The target is the GIY-YIG domain-containing protein from Beijerinckiaceae.

Target: MKGEARKAAIAAYKERKVVGGVYLVRCDASGEVWVGQWTNIETIQARLWFTLRHGASPKKDLLEAWRRHGESHFSFEILEKVDEETSSHFLAAILKERASYWRAKLGANSI

Starting binder: DAAFEFLRGMVEDDIRQLRVEASESRDEAAVRERIRETREQLRAFEQLLSPEQRRRLRAIHRALKADVFEEFREQIAEIEAELAQ

Predicted structure:
């Protein structure tokens, strides 16, 4: 990919606005709960479900629970969205802090 | 094509996450390990794409990764210059 095509791909990526956030995955068959964070909270469920359905999730405990209990026992919830005006420089720290807060509060596993 | 667009979205989201982790870690080795993990995950899904689509996706991924590393190295160089003063 050369200069103009490279610049176009980068520009398109940067123009797509996203909102970061903290989310919860729950298995109601085992009571297991996972808390994660992602820079694009609107798409993370579709990605998780897609990877779990195809056996490609890198999170072994989540994948094993999924295989054991089945998709019908899993639910997804957005716990918190980060302010859209948050600078990208601070987004890392905010997401880490908020995910840690919720994880500790709920006694949840990490994603 | 729905499969291509979904996987492109995954690549872009992985790059957004990588940028976040790079800002926090300041360790190029940790950033490269994250890319390796992402590549392994994407490999499972590349079979859904034609060879041409696969080439396009990899080119986009490469361009976005290079942009992240360029920014990462510029940030490190700026910090080092400030500390040298």

The structures and every effect on binding described here were computed; none was measured in an experiment.

### Design 1: F6K, E12K, D13E

All three swaps sat on the binder's first helix. F6 lay against target A46 and F50. E12 touched target Y13 and formed a salt bridge with target R16. D13 sat against W38 and hydrogen-bonded N40 and T43.

According to the prediction, F6K, E12K and D13E together made the binder much worse at holding the target. The starting binder remained the working design. The model could not place this version with confidence, so there were no new contacts to read. A likely factor is charge: K12 would bring a positive group towards target R16, where E12 had offered a negative one.

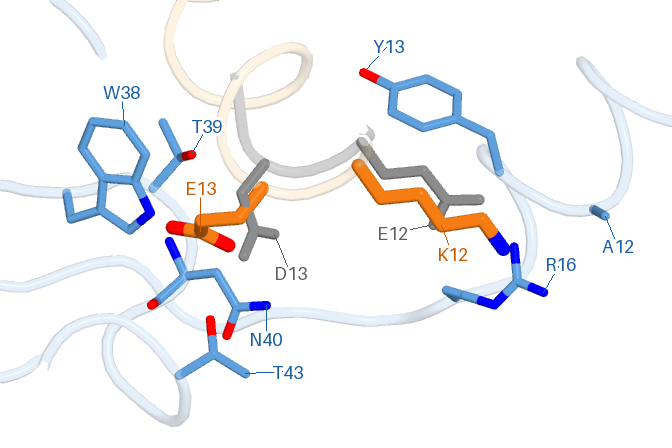
E12K and D13E laid onto the earlier design's pose, near target Y13, R16, W38, N40 and T43, with the old side chains gray, the new ones orange and the target blue. In every panel, a dashed line is a polar contact in that particular model; a bond that most other predictions lack is treated as absent in the text.

### Design 2: Q17Y, E24I, E71V

Q17, on helix 1, packed against target W38 and hydrogen-bonded the backbone of T39. E24, in the loop after that helix, touched A92 and paired with the charge of K96. E71, on helix 3, had no lasting contact.

The binder with Q17Y, E24I and E71V was predicted to be a weaker hit than the working design, which stayed in place. Y17 rested on W38 and T39 but lost the hydrogen bond. I24 kept only A92, and M10's backbone hydrogen bond to target R47 disappeared. Isoleucine has no charge to offer K96, which probably contributed.

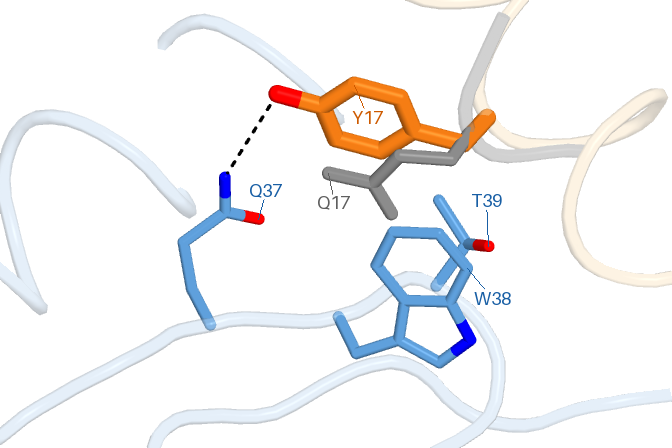
Q17Y beside target Q37, W38 and T39.

### Design 3: S25P, Q41Y, A59S

S25, in the loop between helices 1 and 2, had no lasting contact. Q41, on helix 2, hydrogen-bonded target R47. A59, at the start of helix 3, sat against target M1.

When S25P, Q41Y and A59S were modeled, the complex with the target was predicted to be stabilized. This became the working design. P25 made a backbone hydrogen bond to K96, as did V20 and S23, and R34 now packed on W38. Y41 only grazed R47, and S59 touched nothing steadily. The new contacts point to the loop region as a likely source of the gain, but no variant isolated P25.

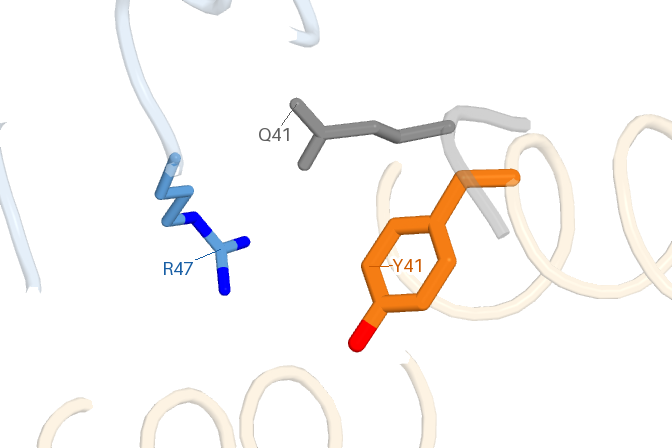
Q41Y near target R47, with the old binder laid onto the new pose.

### Design 4: R16L, V20P, D67N

In the working design, binder R16 packed on target Y13, V18 and T39 and hydrogen-bonded the backbone of Y13. V20, further along helix 1, sat against A92 and made a backbone hydrogen bond to K96. D67, on helix 3, lay against I10.

Basically, R16L, V20P and D67N pushed predicted binding sharply downward, and the working design was kept. No trustworthy pose came back. Leucine cannot replace arginine's side-chain hydrogen bond, a likely part of the loss.

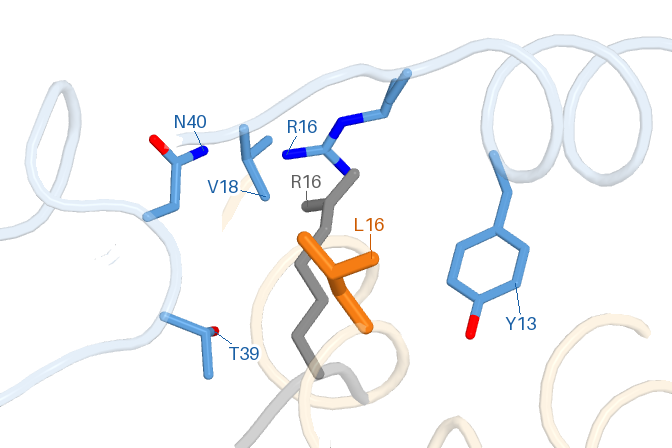
R16L near target Y13, R16, V18, T39 and N40.

### Design 5: D13G, R19E, E24R

D13 still packed on W38 and hydrogen-bonded N40 and T43. R19, on the same helix, brushed Y13, while E24 in the loop brushed K96.

With D13G, R19E and E24R, the binder may well bind the target far less avidly, by this prediction. The working design did not change. The interface could not be modeled reliably. Glycine has no side chain with which to hold N40 and T43, which may explain some of the drop.

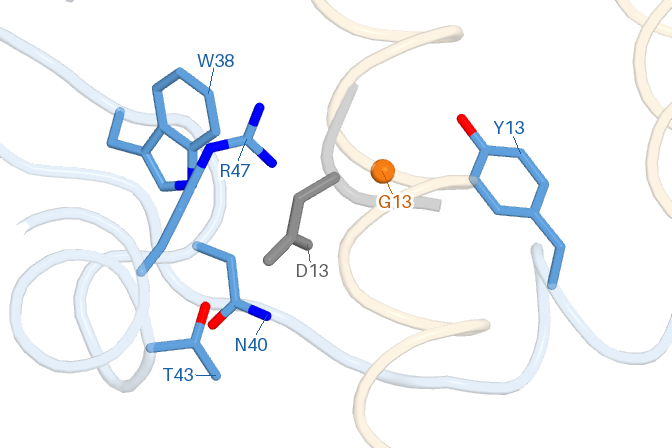
D13G laid onto the earlier design's pose, near target Y13, W38, N40, T43 and R47.

### Design 6: R8K, P25V, E37K

R8, on helix 1, sat close to target R16, positive beside positive. P25 held K96 through a backbone hydrogen bond. E37, on helix 2, packed on P58.

According to the structural model, R8K, P25V and E37K decreased predicted binding to the target, so the working design stood. V25 and K37 had no lasting contacts, and V20 also lost its backbone bond to K96. L7 and L48 gained packing on F50, and I60 on M1, without rescuing the prediction. K8 kept the same charge beside target R16, so that swap probably eased nothing.

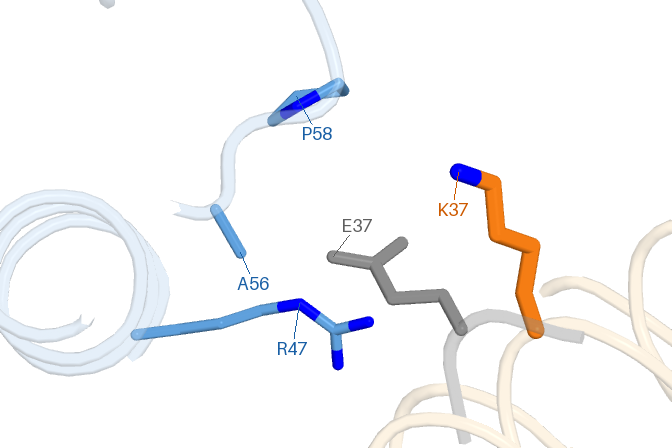
E37K near target R47, A56 and P58.

### Design 7: I15A, D67E, I79L

I15, on helix 1, packed on target Y13. D67, on helix 3, lay against I10. I79, further along helix 3, had no lasting contact.

According to the prediction, I15A, D67E and I79L made the binder better at holding the target, and this became the working design. A15 still met Y13. E67 reached I10, Y13 and K14, adding a salt bridge with K14, while L79 remained without contact. Binder R16 now hydrogen-bonded the backbone of target A12, though the backbone bonds from V20 and S23 to K96 were lost. Glutamate's longer acidic side chain probably helped it reach K14, but the three swaps were not separated.

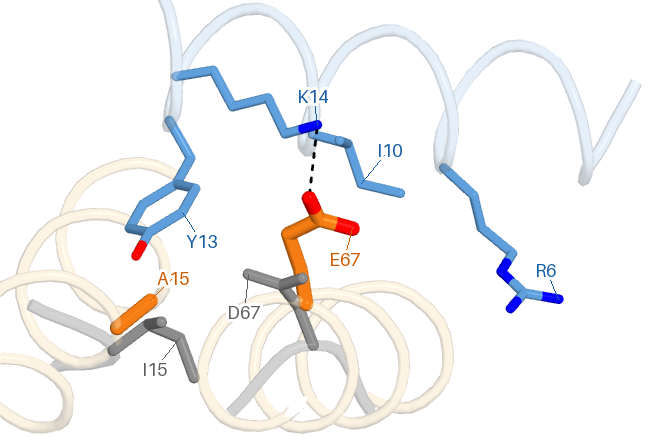
I15A and D67E near target R6, I10, Y13 and K14.

### Design 8: M10D, Q17S, E71I

M10, on helix 1, packed on R47 and F50 and made a backbone hydrogen bond to R47. Q17 packed on W38 and hydrogen-bonded Q37 and the backbone of T39. E71, on helix 3, now packed on and hydrogen-bonded Y13.

The binder with M10D, Q17S and E71I was predicted to be a far weaker hit than the working design, which was retained. Its pose was too uncertain to interpret. Serine is polar but shorter than glutamine, so it may not have spanned Q17's contacts.

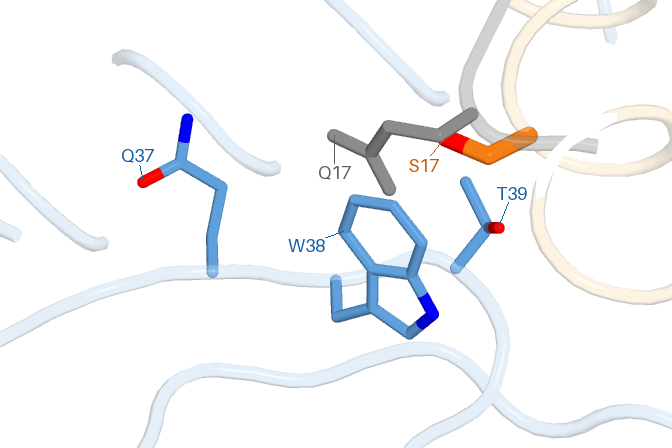
Q17S near target Q37, W38 and T39.

### Design 9: R8M, D14L, A15G

These were neighbors on helix 1 or one turn away. R8 sat near the like charge of target R16, D14 formed a salt bridge with R47, and A15 packed on Y13.

When R8M, D14L and A15G were modeled, the complex with the target was predicted to be strongly destabilized. The working design stayed. No dependable contacts emerged. Leucine cannot form D14's salt bridge with R47, a plausible contributor.

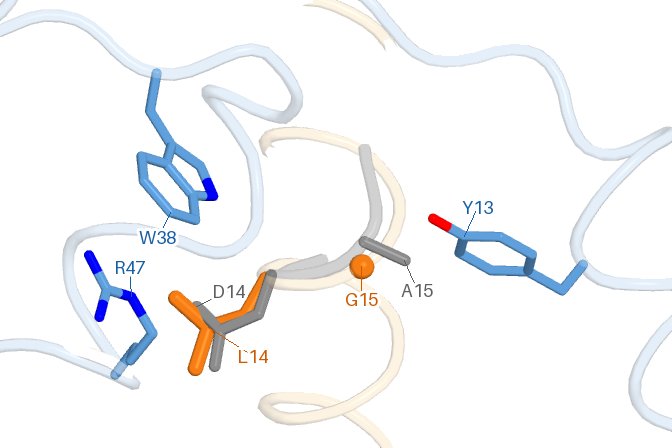
D14L and A15G near target Y13, W38 and R47.

### Design 10: R16I, Q17N, S59D

Binder R16 hydrogen-bonded the backbone of target A12 and packed on Y13, V18 and T39, despite lying near target R16. Q17 held Q37, W38 and T39. S59, on helix 3, now sat against target R6.

Basically, R16I, Q17N and S59D pushed predicted binding sharply downward, leaving the working design in place. I16 still packed on Y13 and V18 but had no hydrogen bond. N17 kept W38 and T39 but not Q37, and D59 lost R6. D13 gained a salt bridge with target R16 while losing its packing on W38. As with R16L, an apolar side chain probably could not cover arginine's polar role.

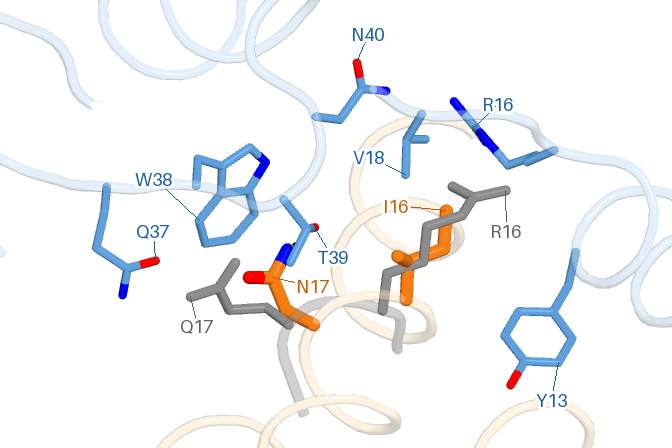
R16I and Q17N near target Y13, R16, V18, Q37, W38, T39 and N40.

### Design 11: E12A, E37G, I60V

E12 touched A12 and Y13 and held target R16 in a salt bridge. E37 packed on P58, and I60, on helix 3, on A9.

With E12A, E37G and I60V, the binder may well bind the target far less avidly, the prediction suggested. The working design was unchanged. A12 of the binder only brushed Y13, G37 touched nothing steadily, and V60 stayed on A9. Binder R16 also lost its hydrogen bond to the backbone of target A12. Alanine is small and uncharged, so it likely left E12's place against the target largely empty.

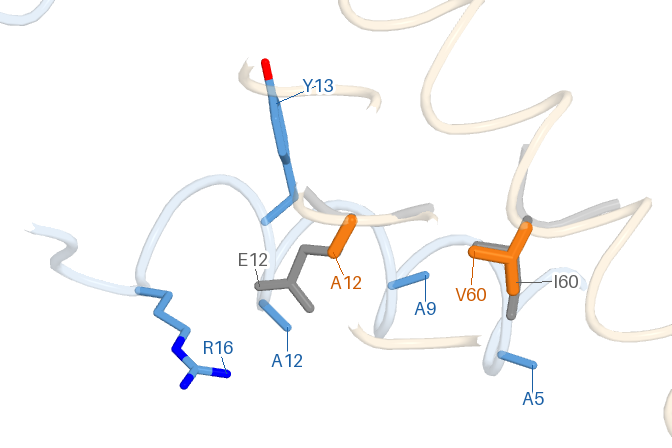
E12A and I60V near target A5, A9, A12, Y13 and R16.

### Design 12: R16F, R19N, R55Y

Binder R16 held the backbone of A12 and packed on Y13, V18 and T39. R19 packed on and hydrogen-bonded S88. R55, on helix 3, had no lasting contact.

According to the structural model, R16F, R19N and R55Y greatly decreased predicted binding to the target, and the working design remained. F16 kept all three packing partners but not the hydrogen bond. N19 lost S88 and merely skimmed Y13; Y55 made no steady contact. Packing without a polar group was probably not enough at position 16.

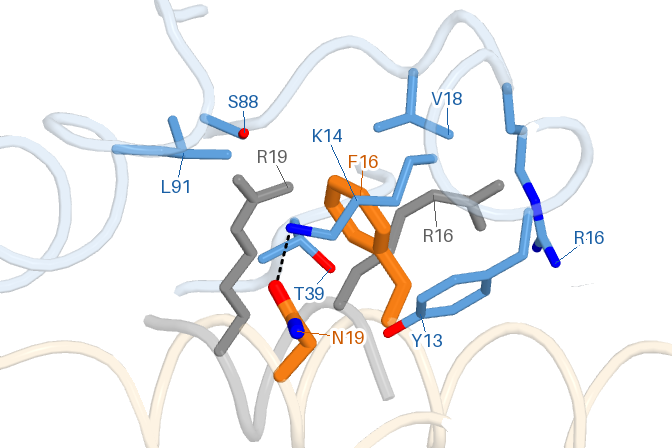
R16F and R19N near target Y13, K14, R16, V18, T39, S88 and L91.

### Design 13: V20I, I60M, V68I

V20 packed on T39 and A92, I60 on A9, and V68, on helix 3, on Y13.

According to the prediction, V20I, I60M and V68I made the binder much worse at holding the target. The working design was kept. I20 lost T39, M60 only grazed M1 and A9, and I68 only grazed Y13. E24 gained a backbone hydrogen bond to H89, but binder R16 lost its bond to the backbone of A12. The bulkier side chains may have fitted less closely, though these contacts do not fully explain so large a drop.

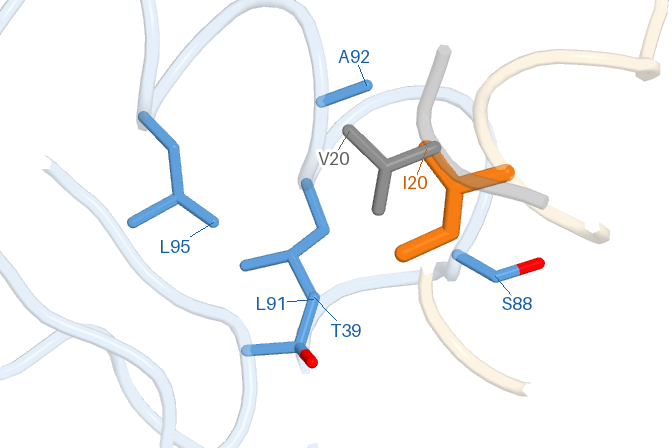
V20I near target T39, S88, L91, A92 and L95.

### Design 14: Y41M, F45Y, L64E

Y41 grazed R47. F45, also on helix 2, packed on F50, H54 and A56. L64, on helix 3, packed on A9, I10 and Y13.

The binder with Y41M, F45Y and L64E was predicted to be a far weaker hit than the working design, which stayed as it was. The binder shifted on the target. M41 made only light contacts, Y45 kept F50 alone, and E64 lost its partners. Putting a charge against the largely apolar surface that L64 had covered was a likely cause.

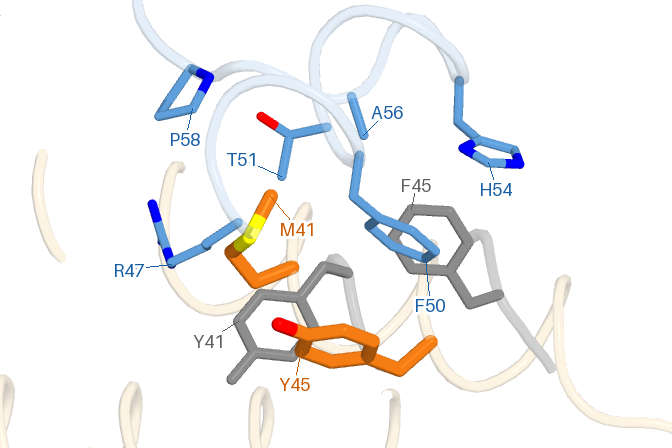
Y41M and F45Y near target R47, F50, T51, H54, A56 and P58.

### Design 15: R19A, P25S, Q75M

R19 packed on and hydrogen-bonded S88. P25 now only brushed K96, and Q75, on helix 3, brushed S88 and H89.

When R19A, P25S and Q75M were modeled, the complex with the target was predicted to be strongly destabilized, so the working design held. A19 lost S88 and S25 had no steady contact, though M75 packed on H89 and S23 hydrogen-bonded the backbone of S88. Alanine lacks the length and polarity of arginine, which probably cost the R19 contact.

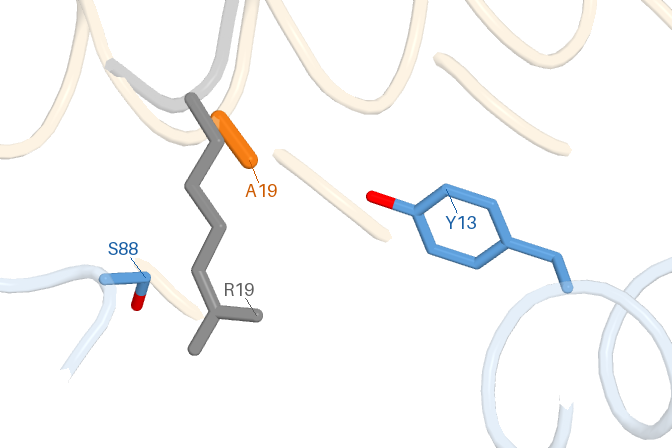
R19A near target Y13 and S88.

### Design 16: E12Y, A15G, R16H

E12 touched A12 and Y13 and paired with target R16. A15 packed on Y13. Binder R16 hydrogen-bonded the backbone of A12 and packed on Y13, V18 and T39.

Basically, E12Y, A15G and R16H pushed predicted binding nowhere, and the working design was not replaced. Y12 packed on A12 and target R16, while G15 only skimmed Y13. H16 packed on Y13 and V18 and hydrogen-bonded the backbone of Y13. D13 gained a salt bridge with target R16, but L64 lost A9 and I10. Histidine's polar side chain may have preserved enough of R16's role to help offset the losses.

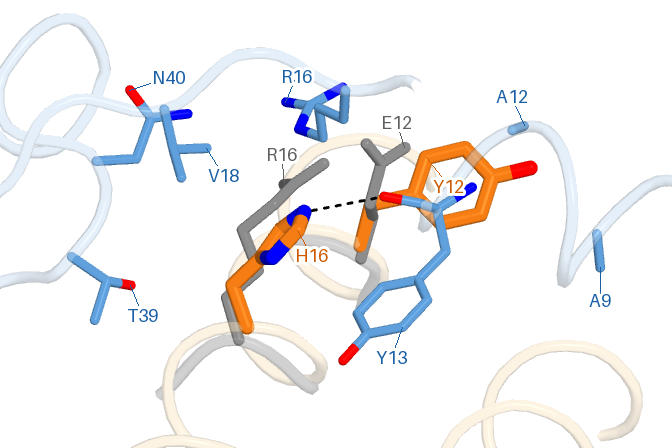
E12Y and R16H near target A9, A12, Y13, R16, V18, T39 and N40.

### The overall best

The best binder was Design 7, which carried S25P, Q41Y, A59S, I15A, D67E and I79L. It was predicted to bind far better than the starting binder.

Final binder: DAAFEFLRGMVEDDARQLRVEASEPRDEAAVRERIRETREYLRAFEQLLSPEQRRRLRSIHRALKAEVFEEFREQIAELEAELAQ

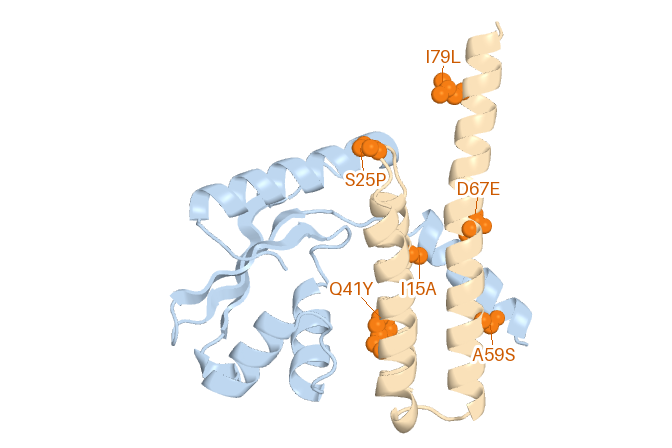
The whole final complex, with the target pale blue, the binder pale orange and the side chains that differ from the start shown as orange spheres.

### What this target wants from a binder

The predictions favor a first helix that combines polar and charged contacts. Position 16 wants a side chain that can pack on Y13 and V18 while hydrogen-bonding the target's backbone: arginine did this, histidine was tolerated in one combination, and leucine, isoleucine and phenylalanine all appeared in much weaker designs. Position 12 suits glutamate facing target R16. Tyrosine was tolerated there in that same combination, while lysine and alanine came with large losses.

Keep D13 near N40 and T43, D14 near R47, Q17 across Q37, W38 and T39, and R19 near S88. Every replacement tried at these positions came in a weaker design, though always alongside other swaps.

Apolar side chains suit F6 and F45 around F50, and L64 against A9, I10 and Y13; avoid placing charge at 6 or 64. On helix 3, E67 is favored for its reach to K14. Proline at 25 is also favored, but its separate effect remains unproven. The evidence on A15 is mixed, since glycine there appeared in both a much weaker design and an equal one. Even modest changes at V20, I60 and V68 deserve caution, because together they came with a large predicted loss.